# Side-chain changes in a minibinder against a Dabb family protein

The surface covered by the binder is a patch of helices and short loops on a Dabb family protein from Candidatus Faecousia sp. Tyrosines and prolines make up much of it, with acidic side chains around them. All structures and binding effects described here were computed, and none was measured.

Target sequence: MLRHIVCWKLKGTAEEQERVVCRFREMMDDLQKILPEILSCSIGVNLHEGEEAFDLCVDETFADQPTLEYYLYYPDHVAIRDYMSASSYDKMVFDFLY

Starting binder, 87 residues: MSLEELIEELIRLLEEGKDDDESYRRIIEAFREIFELIQYLSEEGENSESFREEKKIFFYAAGVFAERLRRLGNEEKEREFRRIFSR

The two are predicted to dock like this:
């Protein structure tokens, strides 16, 4: 099993950030309907405050590395990535086997 | 043939645009053969920038083809194709 964790620091006002979170949830919900390769998906807004705190996190599970790669480059996911890149100024990615 | 050349040939097969069973079989076999080569190279330790870029192109093409099969409504072909990438 492979766990894929991505976090972002979002641009903009609190209202703009809330719209980004809502849009991200919608796109990920749609993607999950067409990609059974996403074994689990949790999306969270960070409760921790401070300079080091990221704003938004997605926590996903995949069977293995090739399945993750299929997901990463699937056209609908690429569209989500581009949206998040335009909406954020920092990003962290952490993949591990368990 | 090199991984890059195989992927270029796969893209040409996809661009031919036929939606019949013969075209499906040619395309899925090309995907299967290229995926097996990618897995072999990965197991041998290949991790160059060009190899990573070729993997990105390959998996993007896989997603495009999976979406094409979904639009055609052929659930059996879509399931068969997706099994190439998962165990």
């Amino acid at each position: 099993m492979l766990r894929h964790i991505v976090c972002w620091k979002l641009k903009g006002t609190a209202e703009e950030q809330e719209r980004v979170v809502c849009r991200f949830r919608e796109m990920m919900d749609d993607l999950q309907k067409i990609l059974p390769e996403i074994l689990s998906c949790s999306i969270g807004v960070n409760l921790h405050e401070g300079e080091e705190a990221f704003d938004l996190c997605v926590d996903e599970t995949f069977a293995d590395q090739p399945t993750l790669e299929y997901y990463l480059y699937y056209p609908d996911h690429v569209a989500i990535r581009d949206y998040m890149s335009a909406s954020s100024y920092d990003k962290m990615v952490f993949d591990f086997l368990y | 043939m090199s991984l890059e050349e195989l992927i270029e040939e796969l893209i040409r097969l996809l661009e031919e645009g036929k939606d019949d069973d013969e075209s499906y079989r040619r395309i899925i076999e090309a995907f299967r053969e290229i995926f097996e080569l990618i897995q072999y190279l990965s197991e041998e330790g290949e991790n160059s920038e060009s190899f990573r870029e070729e993997k990105k192109i390959f998996f993007y093409a896989a997603g495009v083809f999976a979406e094409r099969l979904r639009r055609l409504g052929n659930e059996e072909k879509e399931r068969e194709f997706r099994r190439i990438f998962s165990r």

At the outset, the binder's third helix supplied most of the interface, with F59 lying across target E69, Y70 and Y73. The second helix contributed F35, and the fourth R82 and F85. Each step applied one or two swaps to the baseline, meaning the best design up to that point.

## 1. L6K/E67R

L6K/E67R was predicted to improve binding, and both swaps entered the baseline. Binder E67, in the third helix, had hydrogen-bonded to target Y74 but sat near the like charge of target D76. Arginine instead formed a salt bridge with D76 and rested against target P75. Position 6, in the first helix, made no lasting contact before or after, so the charge reversal was the likelier cause, although it was not tested alone.

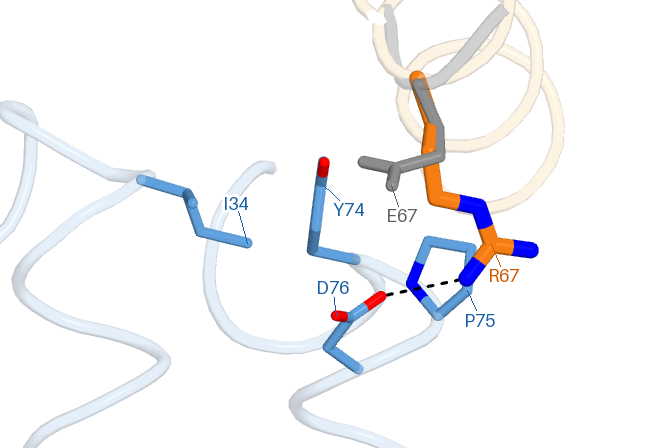
E67R beside target I34, Y74, P75 and D76, with the old side chain gray, the new one orange and target residues blue. In every panel, a dashed line is a polar contact in that particular model; some don't hold up in repeat predictions, and the text doesn't count them.

## 2. F35Y

F35Y was predicted to impair binding and was dropped. Either ring lay against target P66, so the contacts did not explain the loss. The added hydroxyl may have been poorly suited to a nonpolar proline.

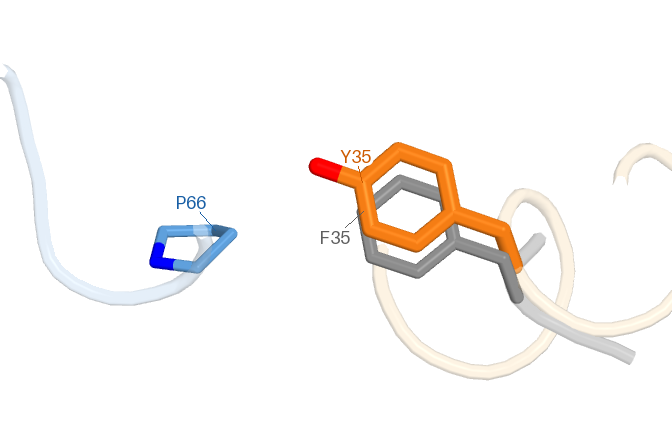
F35Y with target P66.

## 3. G63E/V64I

For G63E/V64I, the prediction was severely impaired binding. On the third helix, G63 had grazed target Y70, Y74 and P75, and V64 had grazed P75. The variant could not be placed reliably, perhaps because glutamate brought bulk and charge where there had been no side chain.

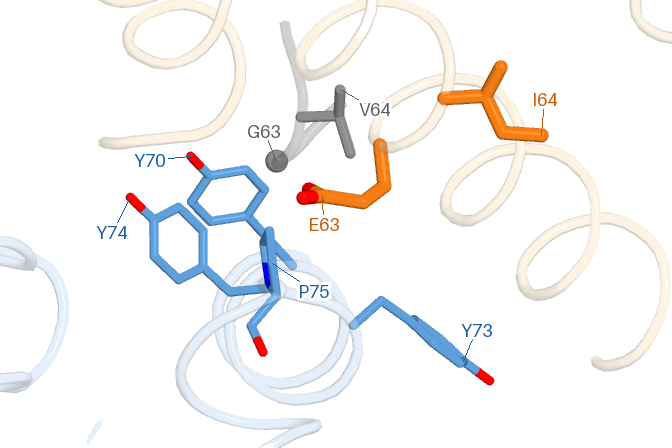
G63E/V64I near target Y70, Y73, Y74 and P75.

## 4. V64F/A66F

V64F/A66F was predicted to impair binding greatly. Binder V64 and A66 had only brushed target P75 and Y70, respectively. With rings at both positions, no dependable complex emerged, suggesting too little room for at least one.

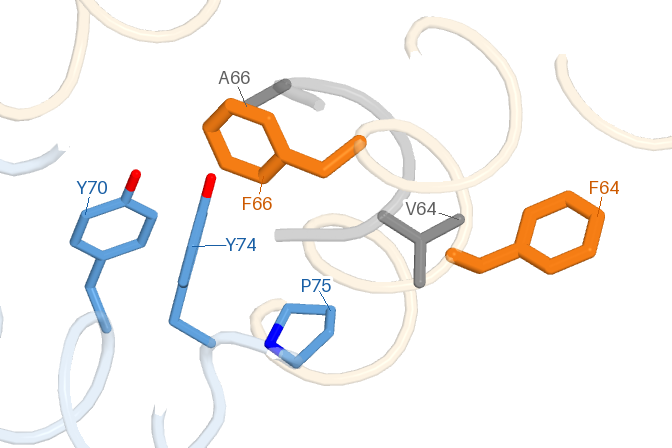
V64F/A66F near target Y70, Y74 and P75.

## 5. A66G

A66G was predicted to improve binding and joined the baseline. Alanine had skimmed target Y70, while glycine skimmed both Y70 and Y74. Binder R67 gained contact with Y74, and binder Y60 lost target P75 and V78. Glycine usually costs helix stability, but removing the methyl group may have let the third helix settle better against the tyrosines.

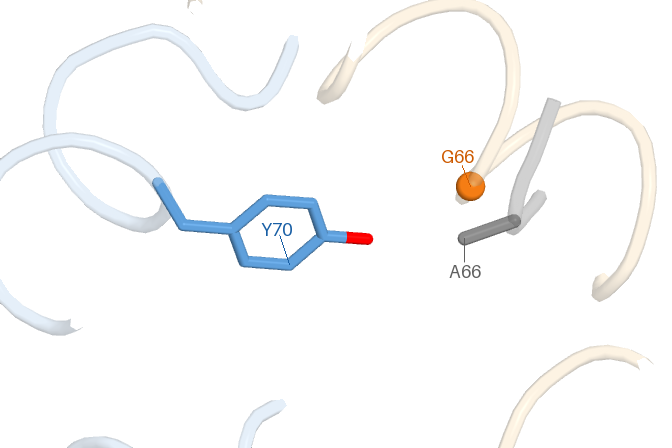
A66G with target Y70.

## 6. F59M/R70E

A large impairment of binding was predicted for F59M/R70E, whose placement was uncertain. In this baseline, binder F59 covered target P66, E69 and Y73, and binder R70 leaned on target I34. Losing the flat ring or adding an acid near an already acidic surface could each have contributed.

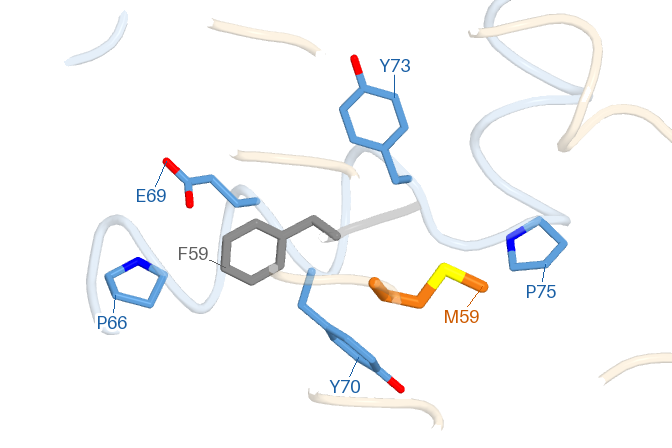
F59M among target P66, E69, Y70, Y73 and P75.

## 7. A62S

A62S was predicted to impair binding sharply. Serine kept the third helix's contact with target Y70, though the salt bridge from binder K55 to target E69 disappeared. The contacts alone hardly explained so large an effect; a hydroxyl may have been costly to bury against the ring.

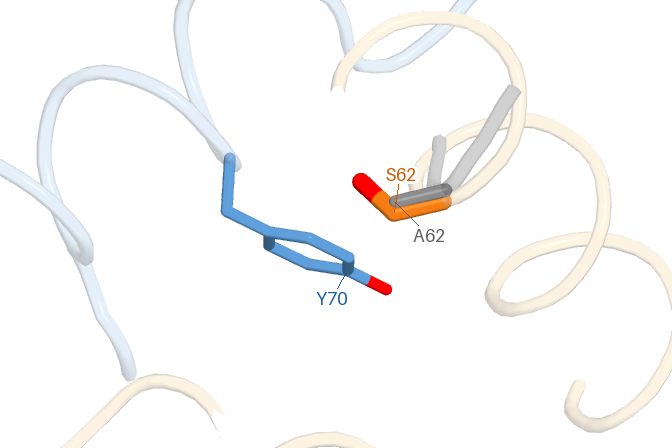
A62S with target Y70.

## 8. K56I/R70Q

With K56I/R70Q, binding was predicted to be greatly impaired, and no reliable arrangement was found. Binder K56 had lain along target Y73, and binder R70 against target I34. Both swaps shortened a flexible side chain and removed a positive charge, and their effects could not be separated.

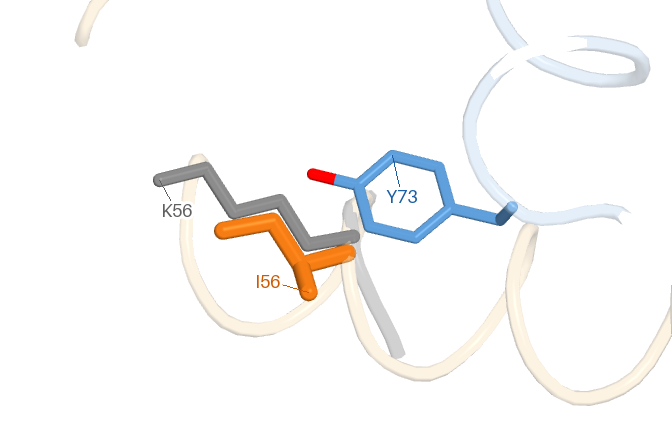
K56I by target Y73, with the variant laid onto the earlier design's pose.

## 9. F35Y/G63E

F35Y/G63E was predicted to impair binding severely, leaving the binder's position unresolved. Binder F35 had met target P66, while G63 lightly touched target Y70, Y73, Y74 and P75. F35Y alone had done less harm on an earlier baseline, so suspicion again fell on glutamate crowding these rings.

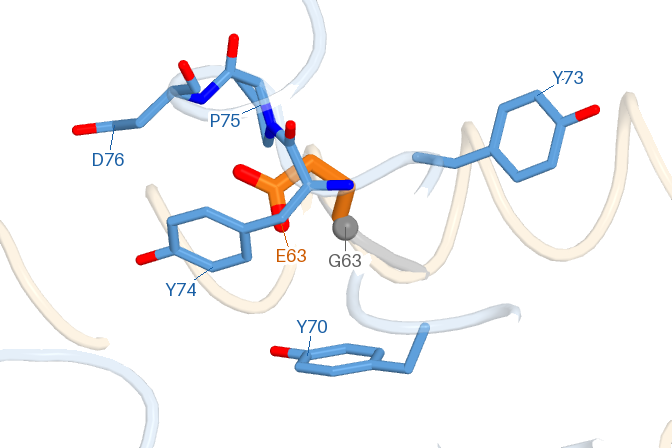
G63E near target Y70, Y73, Y74, P75 and D76, with the variant laid onto the earlier design's pose.

## 10. F59R

On its own, F59R was predicted to impair binding greatly. Phenylalanine had spanned target P66, E69 and Y73. Arginine might in principle have paired with E69, but it yielded no trustworthy complex, suggesting that this position needed a nonpolar ring more than a complementary charge.

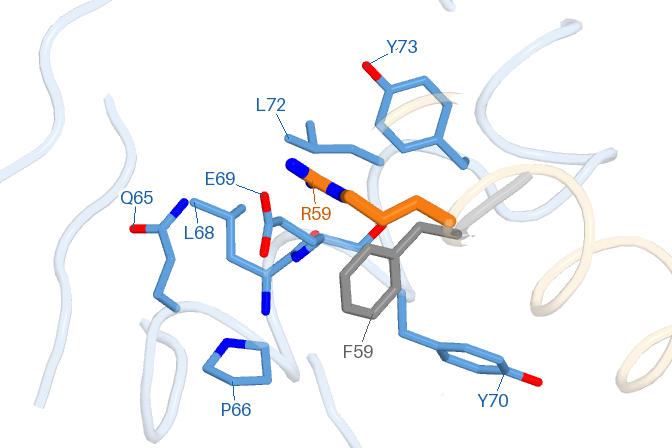
F59R near target Q65, P66, L68, E69, Y70, L72 and Y73, with the variant laid onto the earlier design's pose.

## 11. K56F

K56F brought a steep predicted impairment of binding, with no clear placement. Lysine can lay its flexible chain along a ring such as target Y73 while keeping its charge in water. A rigid phenylalanine apparently could not substitute.

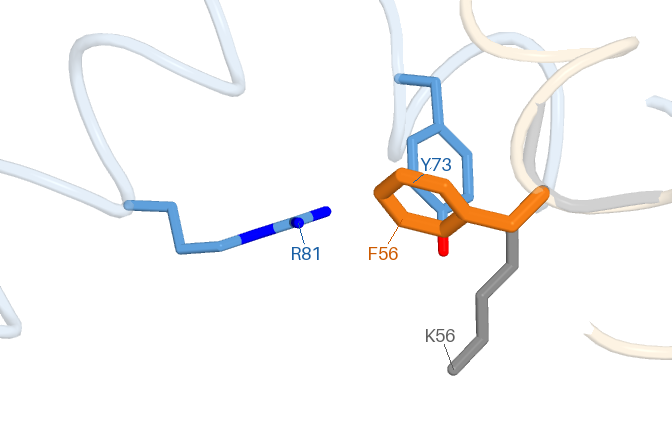
K56F near target Y73 and R81, with the variant laid onto the earlier design's pose.

## 12. K55E

Binding was predicted to be badly impaired by K55E. Binder K55, on the third helix, had formed a salt bridge with target E69. The reversal probably turned attraction into repulsion, and the variant could not be positioned with confidence.

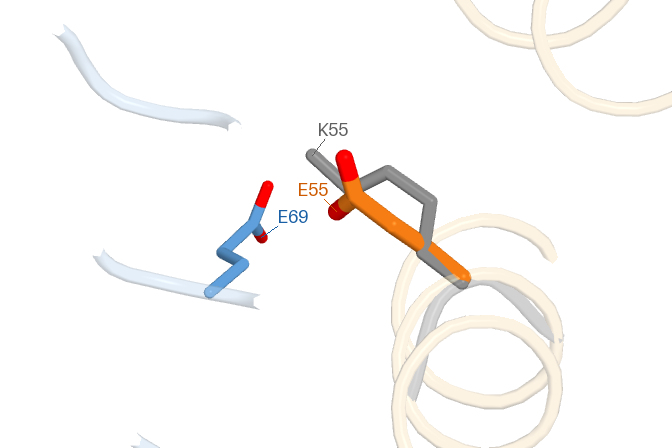
K55E by target E69, with the variant laid onto the earlier design's pose.

## 13. F59Y/V64A

F59Y/V64A was predicted to impair binding markedly. The binder's new tyrosine kept target Y73 but exchanged P66 and E69 for Y70 and P75. Binder A64 lost valine's slight touch on P75, and binder K55 lost its salt bridge. The hydroxyl may have displaced the ring, though V64A could also have contributed.

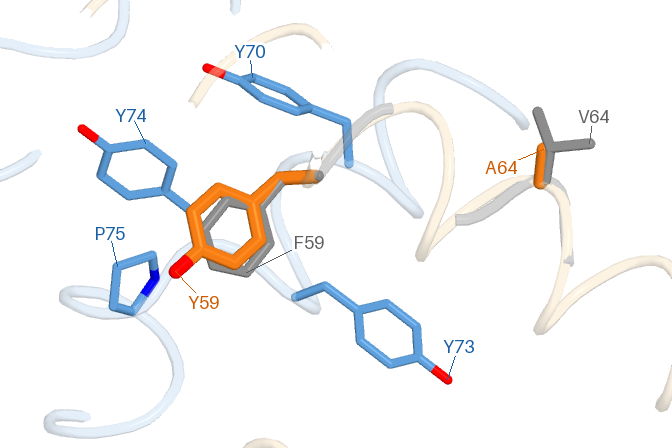
F59Y/V64A near target Y70, Y73, Y74 and P75, with the old binder laid onto the new pose.

## 14. Y60D/R70A

The prediction for Y60D/R70A was heavily impaired binding, without a dependable model of the complex. Binder Y60 had rested on target Y73, and binder R70 on target I34. The much shorter replacements plausibly gave up both contacts, while aspartate added negative charge.

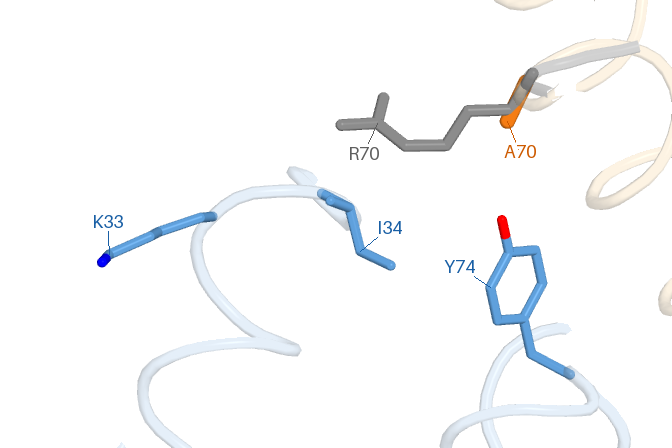
R70A near target K33, I34 and Y74.

## 15. F59H/R70K

F59H/R70K was predicted to impair binding greatly, and its placement remained uncertain. Histidine offered a smaller, more polar ring to target P66, E69 and Y73. Lysine preserved the charge facing target I34, so the loss of phenylalanine seemed the likelier cause, though neither swap was isolated.

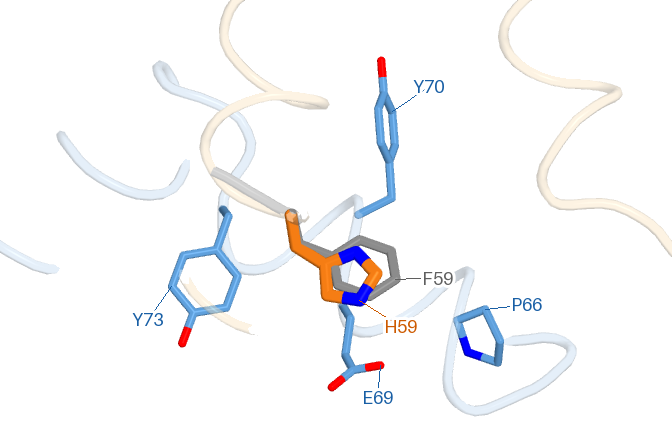
F59H near target P66, E69, Y70 and Y73, with the variant laid onto the earlier design's pose.

## 16. A62V/G66L

A62V/G66L led to a severe predicted impairment of binding. Binder A62 had sat against target Y70, with binder G66, one turn along, grazing Y70 and Y74. Branched side chains may have held the helix away from these rings, as no convincing complex formed.

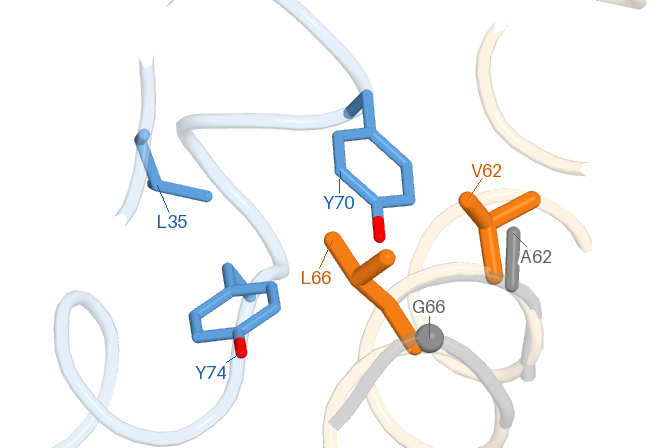
A62V/G66L near target L35, Y70 and Y74, with the variant laid onto the earlier design's pose.

## 17. K56R/G66D

K56R/G66D was predicted to impair binding. Binder R56 retained target Y73, and binder D66 touched and hydrogen-bonded to target Y74. Binder K55 lay against target E69 and binder Y60 regained target P75 and V78, but binder R82 lost target Y70. The added contacts evidently did not compensate, perhaps because aspartate was costly to bury.

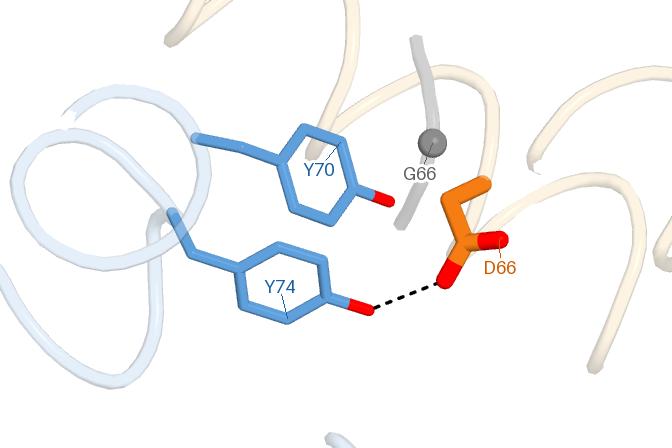
G66D with target Y70 and Y74.

## 18. A62F/R82I

A62F/R82I was predicted to impair binding substantially. Both new residues touched target Y70, but isoleucine gave up arginine's contact with target P36 and salt bridge to target E37. The binder shifted, and its G66 backbone hydrogen-bonded to Y70, while its R70 bonded to the target I34 backbone and reached L35. Meanwhile binder F35, K55 and K56 lost target P66, E69 and Y73, respectively. The bulkier residue 62 may have levered that side away.

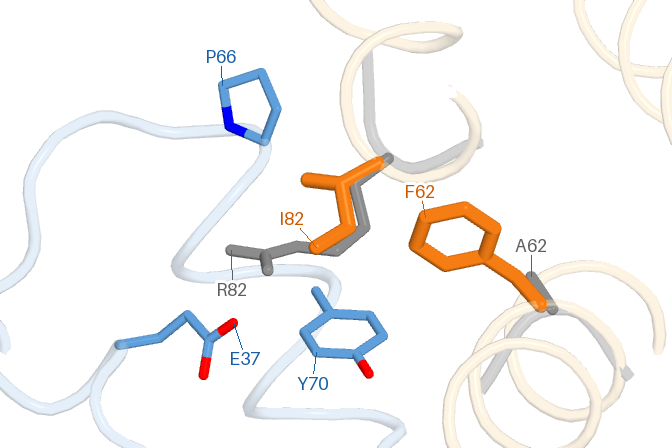
A62F/R82I near target E37, P66 and Y70, with the old binder laid onto the new pose.

## 19. R70H/F81L

R70H/F81L was predicted to improve binding and became the baseline. Histidine kept the contact with target I34, while leucine, on the fourth helix, nestled against target Y70, which phenylalanine had only brushed. Binder R82 added close contact with target E37, and binder F85 reached target P66, although binder K55 lost its salt bridge. A better-seated fourth helix could explain the gain, but neither swap was tested alone.

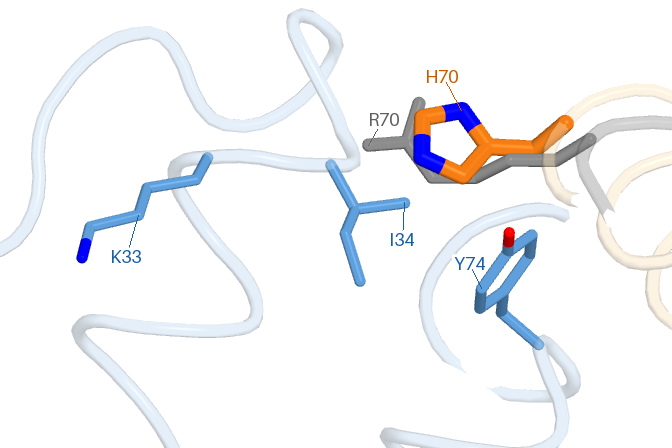
R70H near target K33, I34 and Y74.

## What the target asks of a binder

The best design carried L6K, A66G, E67R, R70H and F81L. It was predicted to bind far better than the start, with a confidently modelled interface.

Final binder: MSLEEKIEELIRLLEEGKDDDESYRRIIEAFREIFELIQYLSEEGENSESFREEKKIFFYAAGVFGRRLHRLGNEEKERELRRIFSR

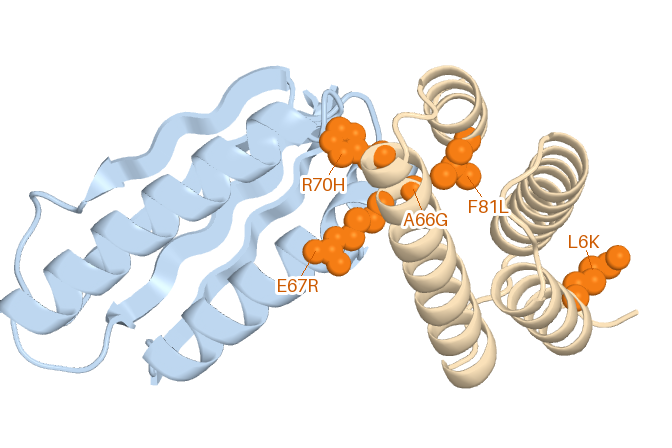
The final complex, with the target pale blue, the binder pale orange and side chains that differ from the start as orange spheres.

The predictions favored nonpolar cover for target P66 and Y70, supplied by binder F35, F59, L81 and F85, with K56 and Y60 along target Y73 and H70 against target I34. Where the third helix passed the target's tyrosines, they favored very small residues: alanine at 62 and glycine at 63 and 66. Around this core, they favored positive charge, with binder R67 and R82 paired to target D76 and E37.

The predictions disfavored an acid at binder position 55, although the salt bridge there proved dispensable, along with hydroxyls at 35 and 62, phenylalanine at 56 and arginine at 59. Every other variant that replaced F59 or enlarged 62, 63 or 66 also fared worse, though that evidence came from paired swaps.